# Substitutions in an antibody against the cyclin Cdc13

An arginine on a helix of the target, flanked by a serine and a phenylalanine, meets both chains of the starting antibody. The target is the cyclin N-terminal domain of Cdc13, the G2/mitotic cyclin of Schizosaccharomyces pombe, and the binder is an antibody Fv.

Target: DIFEYLNELEIETMPSPTYMDRQKELAWKMRGILTDWLIEVHSRFRLLPETLFLAVNIIDRFLSLRVCSLNKLQLVGIAALFIASKYEEVMCPSVQNFVYMADGGYDEEEILQAERYILRVLEFNLA

Starting Fv: VH: QVQLVQSGAEVKKPGASVKVSCKASGYTFTVYDMEWVRQAPRQGLEWMGEIIPFNGDARLNQKFKDRVTMTRDTSTSTVYMELSSLRSEDTAVYYCARLGRGWALDYWGQGTLVTVSS VL: DIVMTQTPLSLSVTPGQPASISCRSSQSVLRLTGINRLYWYLHKPGQPPQLLIYEASNRYSGVPDRFSGSGSGTDFTLKISRVEAEDVGVYYCMQGFEAPYTFGGGTKVEIK

Co-folded model of the target and the binder:
Amino acid sequence: DIFEYLNELEIETMPSPTYMDRQKELAWKMRGILTDWLIEVHSRFRLLPETLFLAVNIIDRFLSLRVCSLNKLQLVGIAALFIASKYEEVMCPSVQNFVYMADGGYDEEEILQAERYILRVLEFNLA
Amino acid sequence: QVQLVQSGAEVKKPGASVKVSCKASGYTFTVYDMEWVRQAPRQGLEWMGEIIPFNGDARLNQKFKDRVTMTRDTSTSTVYMELSSLRSEDTAVYYCARLGRGWALDYWGQGTLVTVSS
Amino acid sequence: DIVMTQTPLSLSVTPGQPASISCRSSQSVLRLTGINRLYWYLHKPGQPPQLLIYEASNRYSGVPDRFSGSGSGTDFTLKISRVEAEDVGVYYCMQGFEAPYTFGGGTKVEIK
Repeated sequence: DIFEYLNELEIETMPSPTYMDRQKELAWKMRGILTDWLIEVHSRFRLLPETLFLAVNIIDRFLSLRVCSLNKLQLVGIAALFIASKYEEVMCPSVQNFVYMADGGYDEEEILQAERYILRVLEFNLA
Repeated sequence: QVQLVQSGAEVKKPGASVKVSCKASGYTFTVYDMEWVRQAPRQGLEWMGEIIPFNGDARLNQKFKDRVTMTRDTSTSTVYMELSSLRSEDTAVYYCARLGRGWALDYWGQGTLVTVSS
Repeated sequence: DIVMTQTPLSLSVTPGQPASISCRSSQSVLRLTGINRLYWYLHKPGQPPQLLIYEASNRYSGVPDRFSGSGSGTDFTLKISRVEAEDVGVYYCMQGFEAPYTFGGGTKVEIK
């Protein structure tokens, strides 16, 4: 059944628990700020809880594999939410919706490029 | 030149329902959420709820939850708010407003007066 | 629900003089990002409400620079440096921090 599969996949795709030690510009406080914002976006735009959880997992897995500058952290966040929505939502919001959710921080091409990069880094290993 | 054009004034009796429309133009309808706000005579503004046009999902003020329905028609770029079991206290001007820059209500419809009298 | 309290309830202002409106929320509307989900609207007679200030301090496009917003957390102020006849109306603050989103009770601004 689907819950057993997702649990098994979650174990295989767990992020490193100490990944922040390897980040040059980031600290756990900044991740907390990002997740607060993603919770607000998720709530405001009525996305499923599963979408938020997958997005956070994608962010943690990506940051376990790549050093990220502070000024790109929000972009990683919104791109991860876009990826997660494609997997979890019955009606996935368009990239233009995500441009709007980011409220002028990033344009369509930036979000699409971030999506492609994140998926490459994660080797398309999503459920 | 974003525009929100609402349906005309309505006079209703207690217990009836009213359905107010709000037609959007000048922007991509499915990108921005739509909010409903009302103002009773000599009263302040009151948020009624919001609808997400891309999927039709709505978040409603709990005060109105059982009596309000919000829907949309993407083919006509129109949102609807229906308020049932009308009471005299529901006499108000009803506004639609777009959730835009800064997640603020940046464009508003002209308002629809709904009068509930016996 | 977050209660928004505006003071004063009304202001009568000589043209060209400043005006100041206070808005207090029953709990903080400040996000960890540093963004205040606090907004100011002007409701002129015979018109729908119009956005003046978003996120506590940002003037919306087309809003004159005599309008300014300030404050953070629970205490916010809208200032009009020189009140003009076109500024007459009822000013509302609004929080967008958590549903149900709520407005202050309004401050009516009149010209003496």

Every verdict on binding comes from a computed assessment of a predicted structure, and nothing is measured. Numbering is sequential along each chain, not by an antibody scheme. Binder residues are marked heavy or light, and all others belong to the target. Each mutant is compared with the parent sequence, the best design so far.

Mutant 1. Heavy Arg59, in CDR-H2, hydrogen-bonds to Ser43 and lies near the like charges of Arg44 and Arg46. Is heavy Arg59His going to bind worse? Prediction: Yes, far worse. No reliable binding pose emerges. Histidine may be too short to reach Ser43.

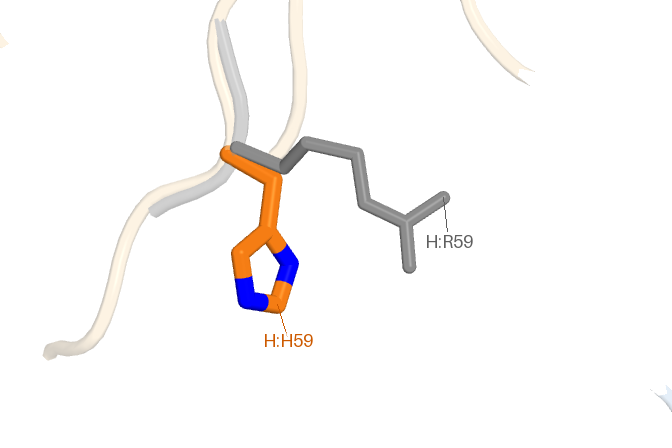
Heavy Arg59His, with the old binder laid onto the new pose, the old side chain gray and the new orange; target residues, blue in close-ups, are too distant to draw here. Here and below, any dashes link polar atoms that lie close in one sampled model; some don't hold up in repeat predictions, and the text doesn't count them.

Mutant 2. Heavy Asn55, in CDR-H2, rests against Met91. What is the likely effect of heavy Asn55Phe? Prediction: Likely a large loss in binding. The antibody cannot be placed with confidence, perhaps because a ring does not fit where the small amide sits.

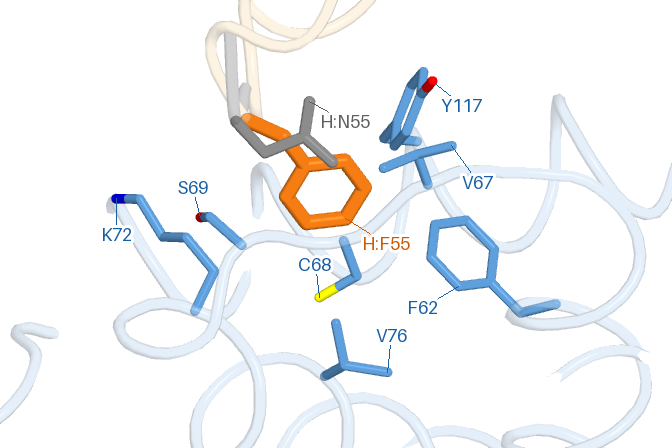
Heavy Asn55Phe, with the old binder laid onto the new pose, among target residues including Phe62, Val67, Lys72 and Tyr117.

Mutant 3. Heavy Pro53, in CDR-H2, has no lasting contact with the target. Does heavy Pro53Leu weaken or strengthen binding? Prediction: It strengthens binding, and the substitution is kept. Leucine has no steady contact either, but heavy Arg59 now leans on Arg46, and Tyr100 trades heavy Val31 for heavy Trp103. Removing proline may let the loop settle differently.

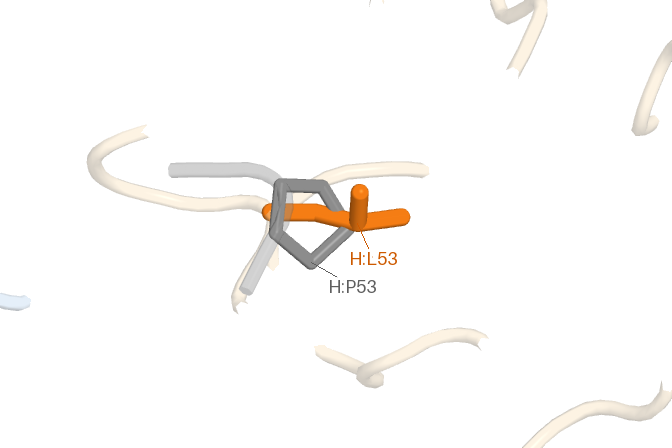
Heavy Pro53Leu, with no target residue close enough to draw.

Mutant 4. Heavy Trp103, in CDR-H3, covers Glu40, Val41, Arg44, Phe45 and Tyr100. With heavy Trp103Leu as the only difference, would binding remain the same? Prediction: No, it would fall sharply. Leucine touches Arg44, Tyr100 and Met101, and the salt bridge from heavy Glu35 to Arg44 disappears. Leucine seems too small to span the helix face as the indole does.

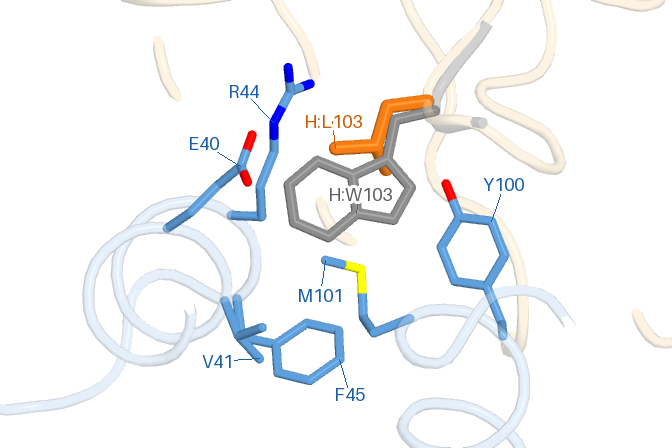
Heavy Trp103Leu with target Glu40, Val41, Arg44, Phe45, Tyr100 and Met101.

Mutant 5. Heavy Asp57 forms a salt bridge with Arg46, heavy Arg59 contacts Ser43 and Arg46, and light Arg31, in CDR-L1, pairs with Asp36 and Glu40. Would a mutant with heavy Asp57Tyr, heavy Arg59Trp and light Arg31Asn outcompete the parent sequence? Prediction: No, it would plausibly lose by a wide margin. There is no trustworthy pose. Removing charge pairs on both chains is a likely cause, though no single substitution can be blamed.

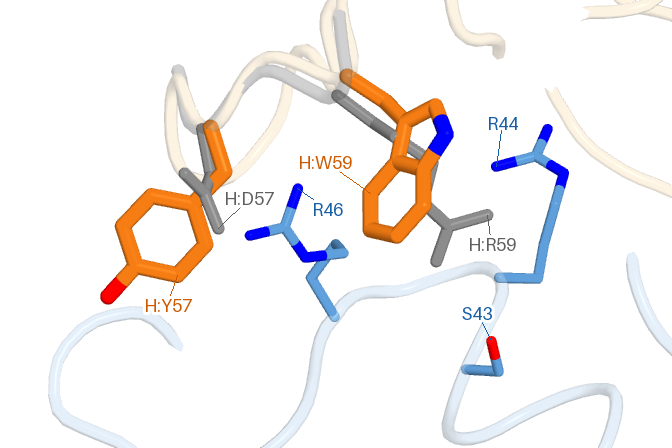
Heavy Arg59Trp and heavy Asp57Tyr with target Ser43, Arg44 and Arg46.

Mutant 6. Heavy Asp33, in CDR-H1, touches Phe45. Heavy Leu99, in CDR-H3, lies against Arg44 and hydrogen-bonds to Tyr100 through its backbone, while light Val29 has no steady contact. Are heavy Asp33Asn, heavy Leu99Asp and light Val29Leu together going to make binding worse? Prediction: No, slightly better, and all three are kept. The asparagine stays on Phe45, the aspartate forms a salt bridge with Arg44, and light Leu29 remains off the target. Heavy Asp57 loses its bridge to Arg46 and heavy Arg59 its bond to Ser43, which may limit the gain.

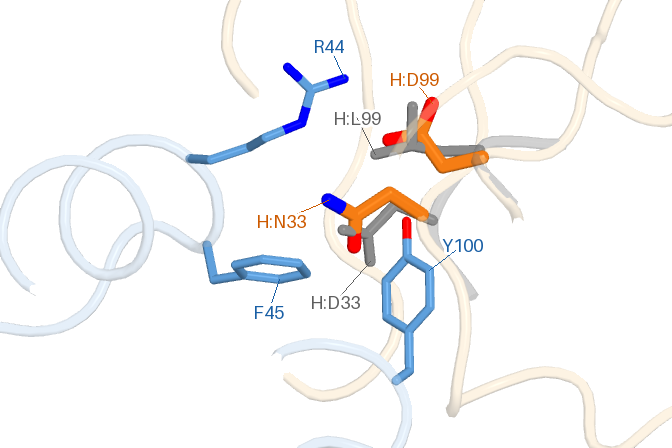
Heavy Leu99Asp and heavy Asp33Asn with target Arg44, Phe45 and Tyr100.

Mutant 7. Heavy Val31, in CDR-H1, contacts Gln96, Asn97 and Tyr100, and light Tyr101, in CDR-L3, lies against Arg44 and hydrogen-bonds to it. What is the likely effect of heavy Val31Gln with light Tyr101Asp? Prediction: Likely no real change, so the parent sequence stays. Glutamine bonds to the backbone of Gln96, while the aspartate makes no lasting contact. New salt bridges, from heavy Glu50 to Arg44 and heavy Asp57 to Arg46, may compensate for the tyrosine.

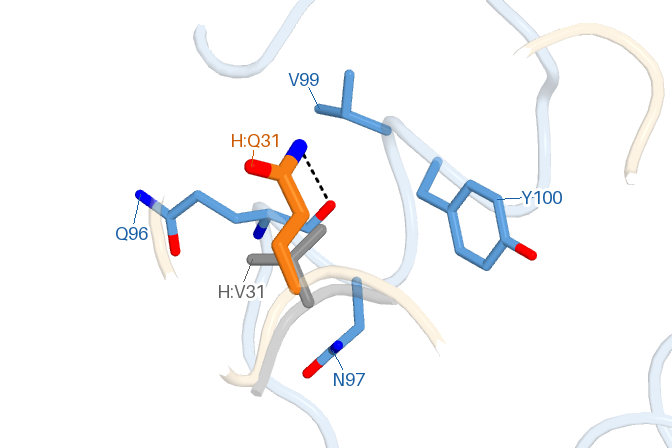
Heavy Val31Gln with target Gln96, Asn97, Val99 and Tyr100.

Mutant 8. Heavy Asn33 touches Phe45, and heavy Asp99 pairs with Arg44. Do heavy Asn33Leu and heavy Asp99Leu weaken or strengthen binding? Prediction: They strengthen it, and both carry forward. Heavy Leu33 sits on Phe45, and heavy Leu99 regains its contacts with Arg44 and Tyr100. Heavy Glu50 bridges to Arg44, heavy Asp57 to Arg46, and heavy Arg59 bonds to Ser43 again. Arg44 may do best with a nonpolar neighbor here and its countercharge supplied from elsewhere.

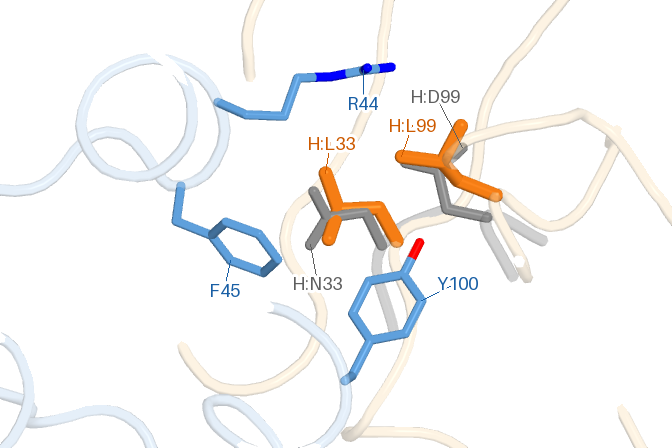
Heavy Asn33Leu and heavy Asp99Leu with target Arg44, Phe45 and Tyr100.

Mutant 9. Heavy Tyr32, in CDR-H1, rests on Tyr100. With heavy Tyr32His as the only difference, would binding remain the same? Prediction: Yes, about the same, and the substitution is not kept. Histidine also rests on Tyr100, so a smaller ring appears sufficient.

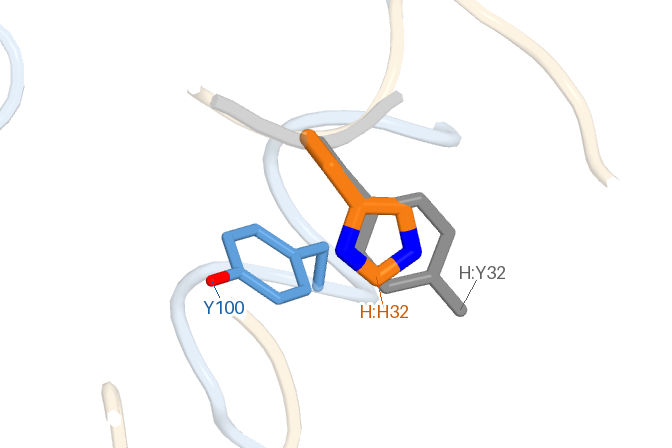
Heavy Tyr32His with target Tyr100.

Mutant 10. In CDR-H2, heavy Glu50 pairs with Arg44, and heavy Ile52 lies across Phe45 and Arg46. Would heavy Glu50Asp with heavy Ile52Asp outcompete the parent sequence? Prediction: No, it would plausibly lose badly. No dependable pose results. Despite the nearby arginines, a carboxylate against Phe45 is probably costly, and the shorter heavy Asp50 may not reach Arg44.

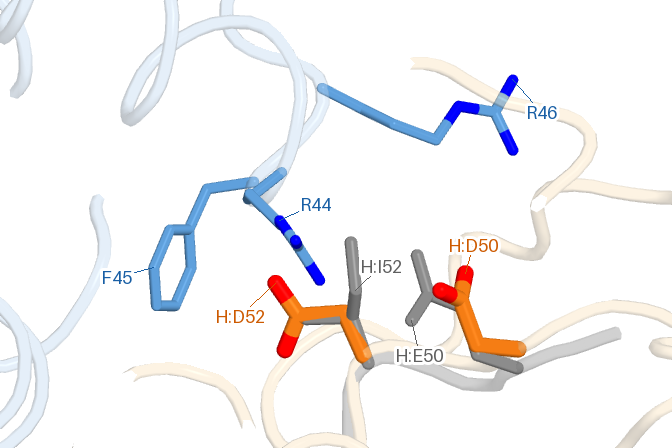
Heavy Ile52Asp and heavy Glu50Asp with target Arg44, Phe45 and Arg46.

Mutant 11. Heavy Asp57 pairs with Arg46, heavy Trp103 covers Glu40, Val41, Arg44 and Phe45, and light Tyr60 has no steady contact. Is a mutant with heavy Asp57Asn, heavy Trp103Phe and light Tyr60Phe going to bind worse? Prediction: Yes, worse. The asparagine only grazes Arg46, heavy Phe103 keeps Glu40 and Arg44 but misses Val41 and Phe45, and light Phe60 stays off the target. The lost charge and the smaller ring could both contribute.

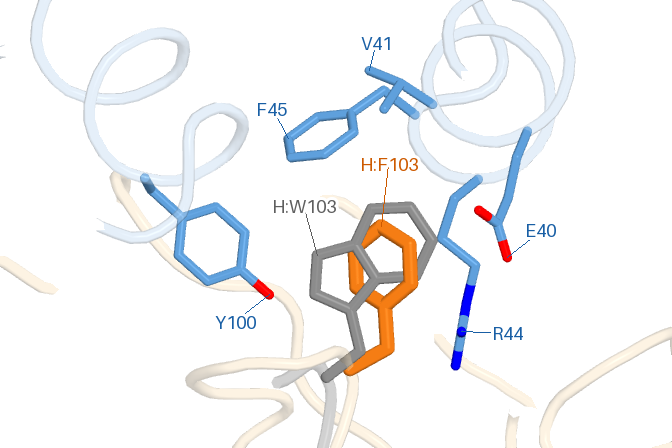
Heavy Trp103Phe with target Glu40, Val41, Arg44, Phe45 and Tyr100.

Mutant 12. Heavy Glu35 and light Tyr101 both hold Arg44, while light Glu55, in CDR-L2, sits near the like charge of Asp103. What is the likely effect of heavy Glu35Gln, light Glu55Arg and light Tyr101Ile? Prediction: Likely a loss in binding. The new arginine pairs with Asp103, but neither the glutamine nor the isoleucine holds the target, and heavy Glu50 switches from Arg44 to Arg46. Stripping Arg44 of these partners seems to outweigh the new salt bridge.

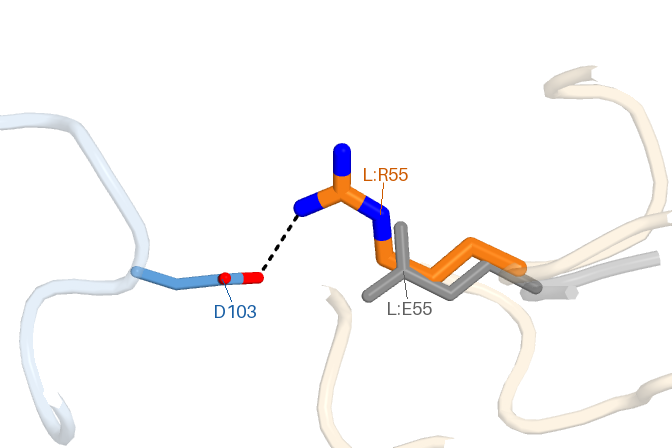
Light Glu55Arg with target Asp103.

Mutant 13. Heavy Tyr32 touches Tyr100, heavy Ile52 meets Phe45 and Arg46, and heavy Arg101, in CDR-H3, only brushes Tyr100, Asp103 and Gly104. Do heavy Tyr32His, heavy Ile52Val and heavy Arg101Lys weaken or strengthen binding? Prediction: They strengthen it, and all three join the parent sequence. Histidine and valine preserve the old contacts, and lysine hydrogen-bonds to the backbone of Asp103. Since the histidine alone is neutral, the gain probably involves the valine, the lysine or both.

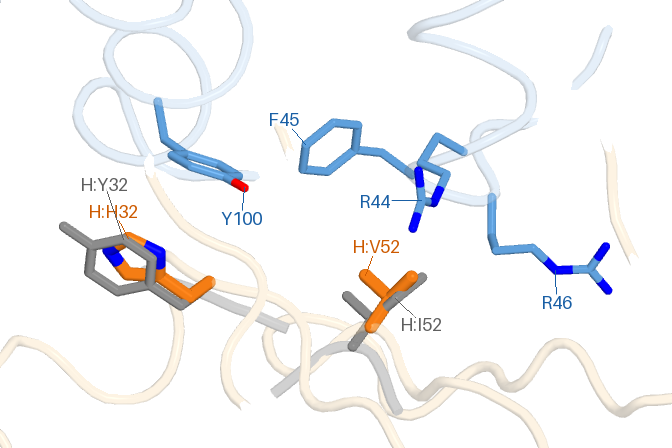
Heavy Ile52Val and heavy Tyr32His with target Arg44, Phe45, Arg46 and Tyr100.

Mutant 14. Heavy Arg59 bonds to Ser43, light Arg31 pairs with Asp36 and Glu40, and light Thr33 touches Ile33 and Trp37. With heavy Arg59Tyr, light Arg31Asn and light Thr33Trp as the only differences, would binding remain the same? Prediction: No, it would drop steeply. Tyrosine lies on Arg46 without bonding to Ser43, asparagine scarcely reaches Glu40, and tryptophan spreads over Ile33, Asp36, Trp37 and Glu40. The broader packing apparently cannot replace the lost polar bonds.

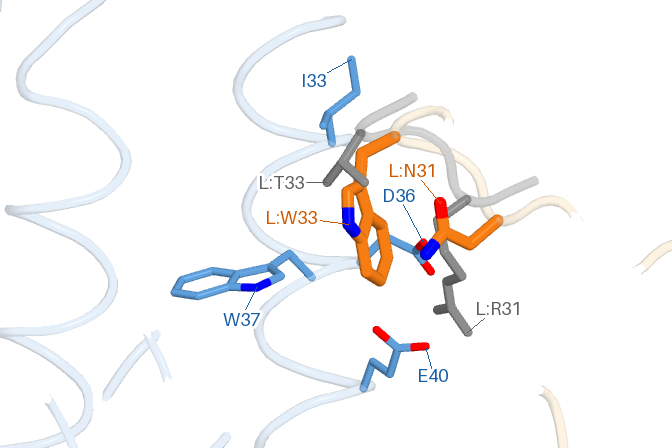
Light Thr33Trp and light Arg31Asn with target Ile33, Asp36, Trp37 and Glu40.

Mutant 15. Heavy Asn55 skims Phe45, Arg46 and Met91, the backbone of heavy Gly100 bonds to Tyr100, and light Arg37 pairs with Glu40. Would heavy Asn55Phe, heavy Gly100Phe and light Arg37Ile together outcompete the parent sequence? Prediction: No, the mutant would plausibly fall far behind. Its pose is too uncertain to interpret. Heavy Asn55Phe is damaging alone in mutant 2 and may suffice here, so the other substitutions cannot be judged.

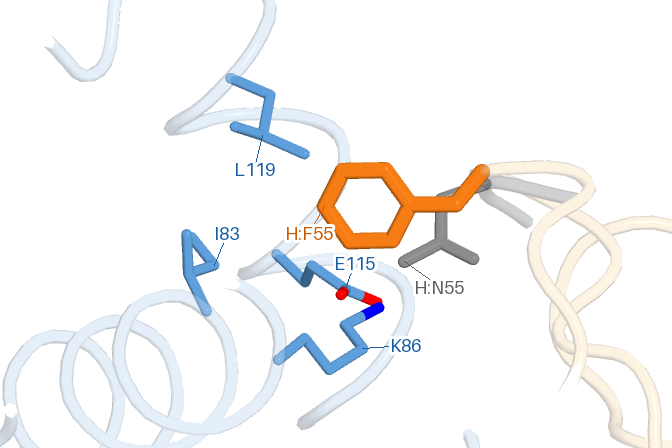
Heavy Asn55Phe, with the old binder laid onto the new pose, and target Ile83, Lys86, Glu115 and Leu119.

Mutant 16. Heavy Leu99 lies against Arg44 and makes a backbone hydrogen bond to Tyr100. Is heavy Leu99Trp going to bind worse? Prediction: Yes, worse. Tryptophan touches Arg44, Tyr100 and Met101 but lacks that bond. Heavy Lys101 and heavy Gly102 lose their bonds to Asp103, and heavy Trp103 leaves Arg44, suggesting that the added bulk displaces CDR-H3.

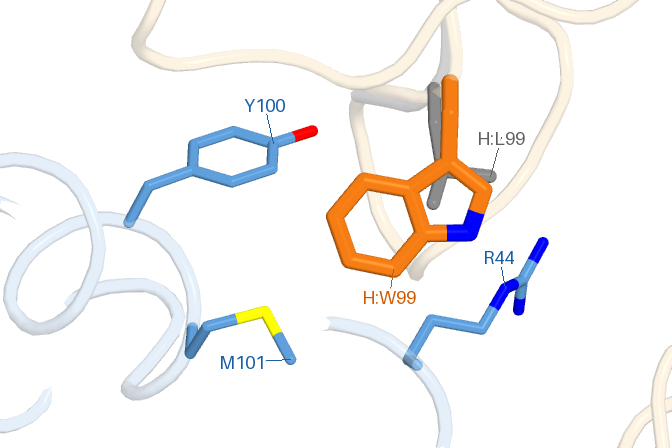
Heavy Leu99Trp with target Arg44, Tyr100 and Met101.

Mutant 17. Heavy Glu50 lies against Arg44 and forms a salt bridge with it. What is the likely effect of heavy Glu50Trp? Prediction: Likely no real change, and the glutamate stays. Tryptophan hydrogen-bonds to the backbone of Arg44 and presses against Arg44 and Arg46. These contacts may balance the lost salt bridge.

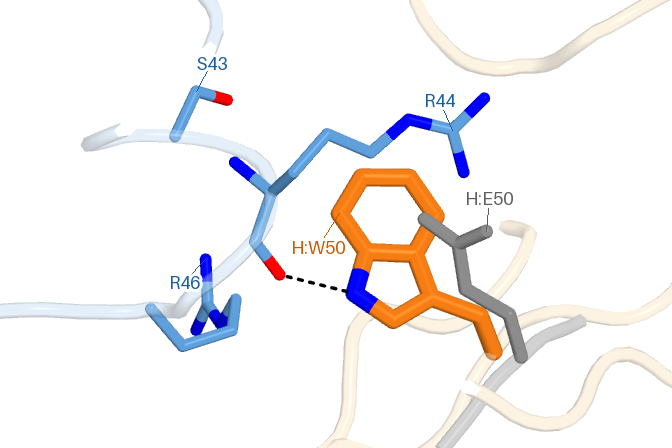
Heavy Glu50Trp with target Ser43, Arg44 and Arg46.

Mutant 18. Heavy Leu33 sits on Phe45. Does heavy Leu33Asn weaken or strengthen binding? Prediction: It strengthens binding slightly, and is kept. Asparagine retains Phe45 and adds a hydrogen bond to the backbone of Arg44, the likely source of the gain. This suggests that mutant 8 owes its improvement to restoring heavy Leu99, although the surrounding sequence differs.

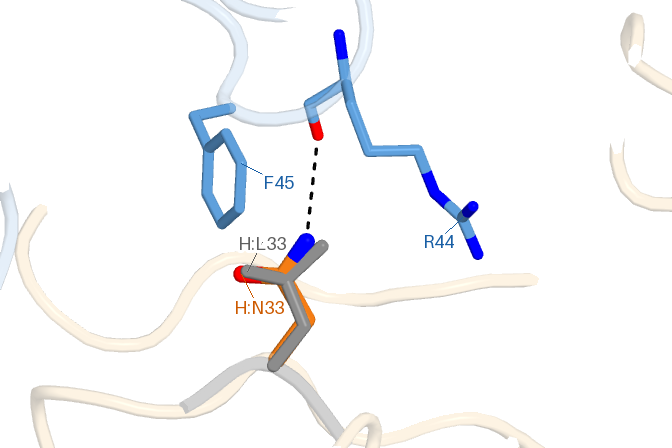
Heavy Leu33Asn with target Arg44 and Phe45.

The best design overall is mutant 18: VH: QVQLVQSGAEVKKPGASVKVSCKASGYTFTVHNMEWVRQAPRQGLEWMGEIVLFNGDARLNQKFKDRVTMTRDTSTSTVYMELSSLRSEDTAVYYCARLGKGWALDYWGQGTLVTVSS VL: DIVMTQTPLSLSVTPGQPASISCRSSQSLLRLTGINRLYWYLHKPGQPPQLLIYEASNRYSGVPDRFSGSGSGTDFTLKISRVEAEDVGVYYCMQGFEAPYTFGGGTKVEIK

It differs from the start by Tyr32His, Asp33Asn, Ile52Val, Pro53Leu and Arg101Lys in the heavy chain and Val29Leu in the light chain. It is predicted to bind far better than the start, with a confidently modelled interface.

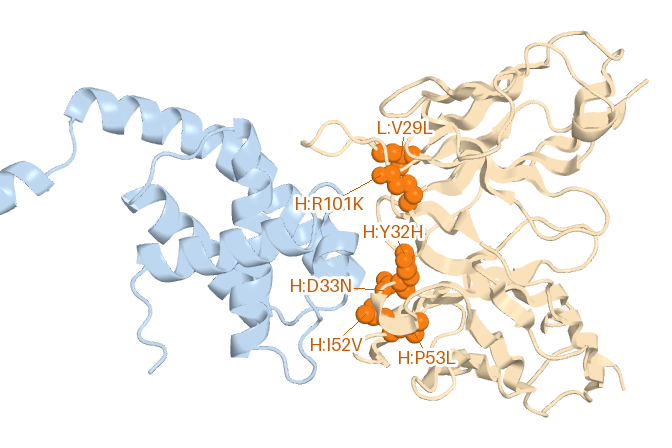
The whole final complex, with the target pale blue, the binder pale orange and the side chains that differ from the start as orange spheres.

The predictions favor a binder that surrounds Arg44 with both polar and nonpolar partners: an acid at heavy 35, an amide at heavy 33, leucine at heavy 99, and tryptophan at heavy 103, which also covers Val41 and Phe45. Heavy Glu50 and light Tyr101 join this group but appear replaceable when other contacts compensate. Nearby, the predictions favor a small branched nonpolar residue at heavy 52, leucine over proline at heavy 53, and arginine at heavy 59 for Ser43. Less certainly, because these positions change only in combinations, they favor aspartate at heavy 57 beside Arg46, lysine at heavy 101 for Asp103, and arginines at light 31 and 37 facing the acidic patch of Asp36 and Glu40.

They disfavor bulky rings at heavy 55 and 99, smaller side chains at heavy 103, and probably a charge at heavy 52. They also disfavor giving up the polar bonds to Ser43, Asp36 and Glu40 in exchange for broader packing.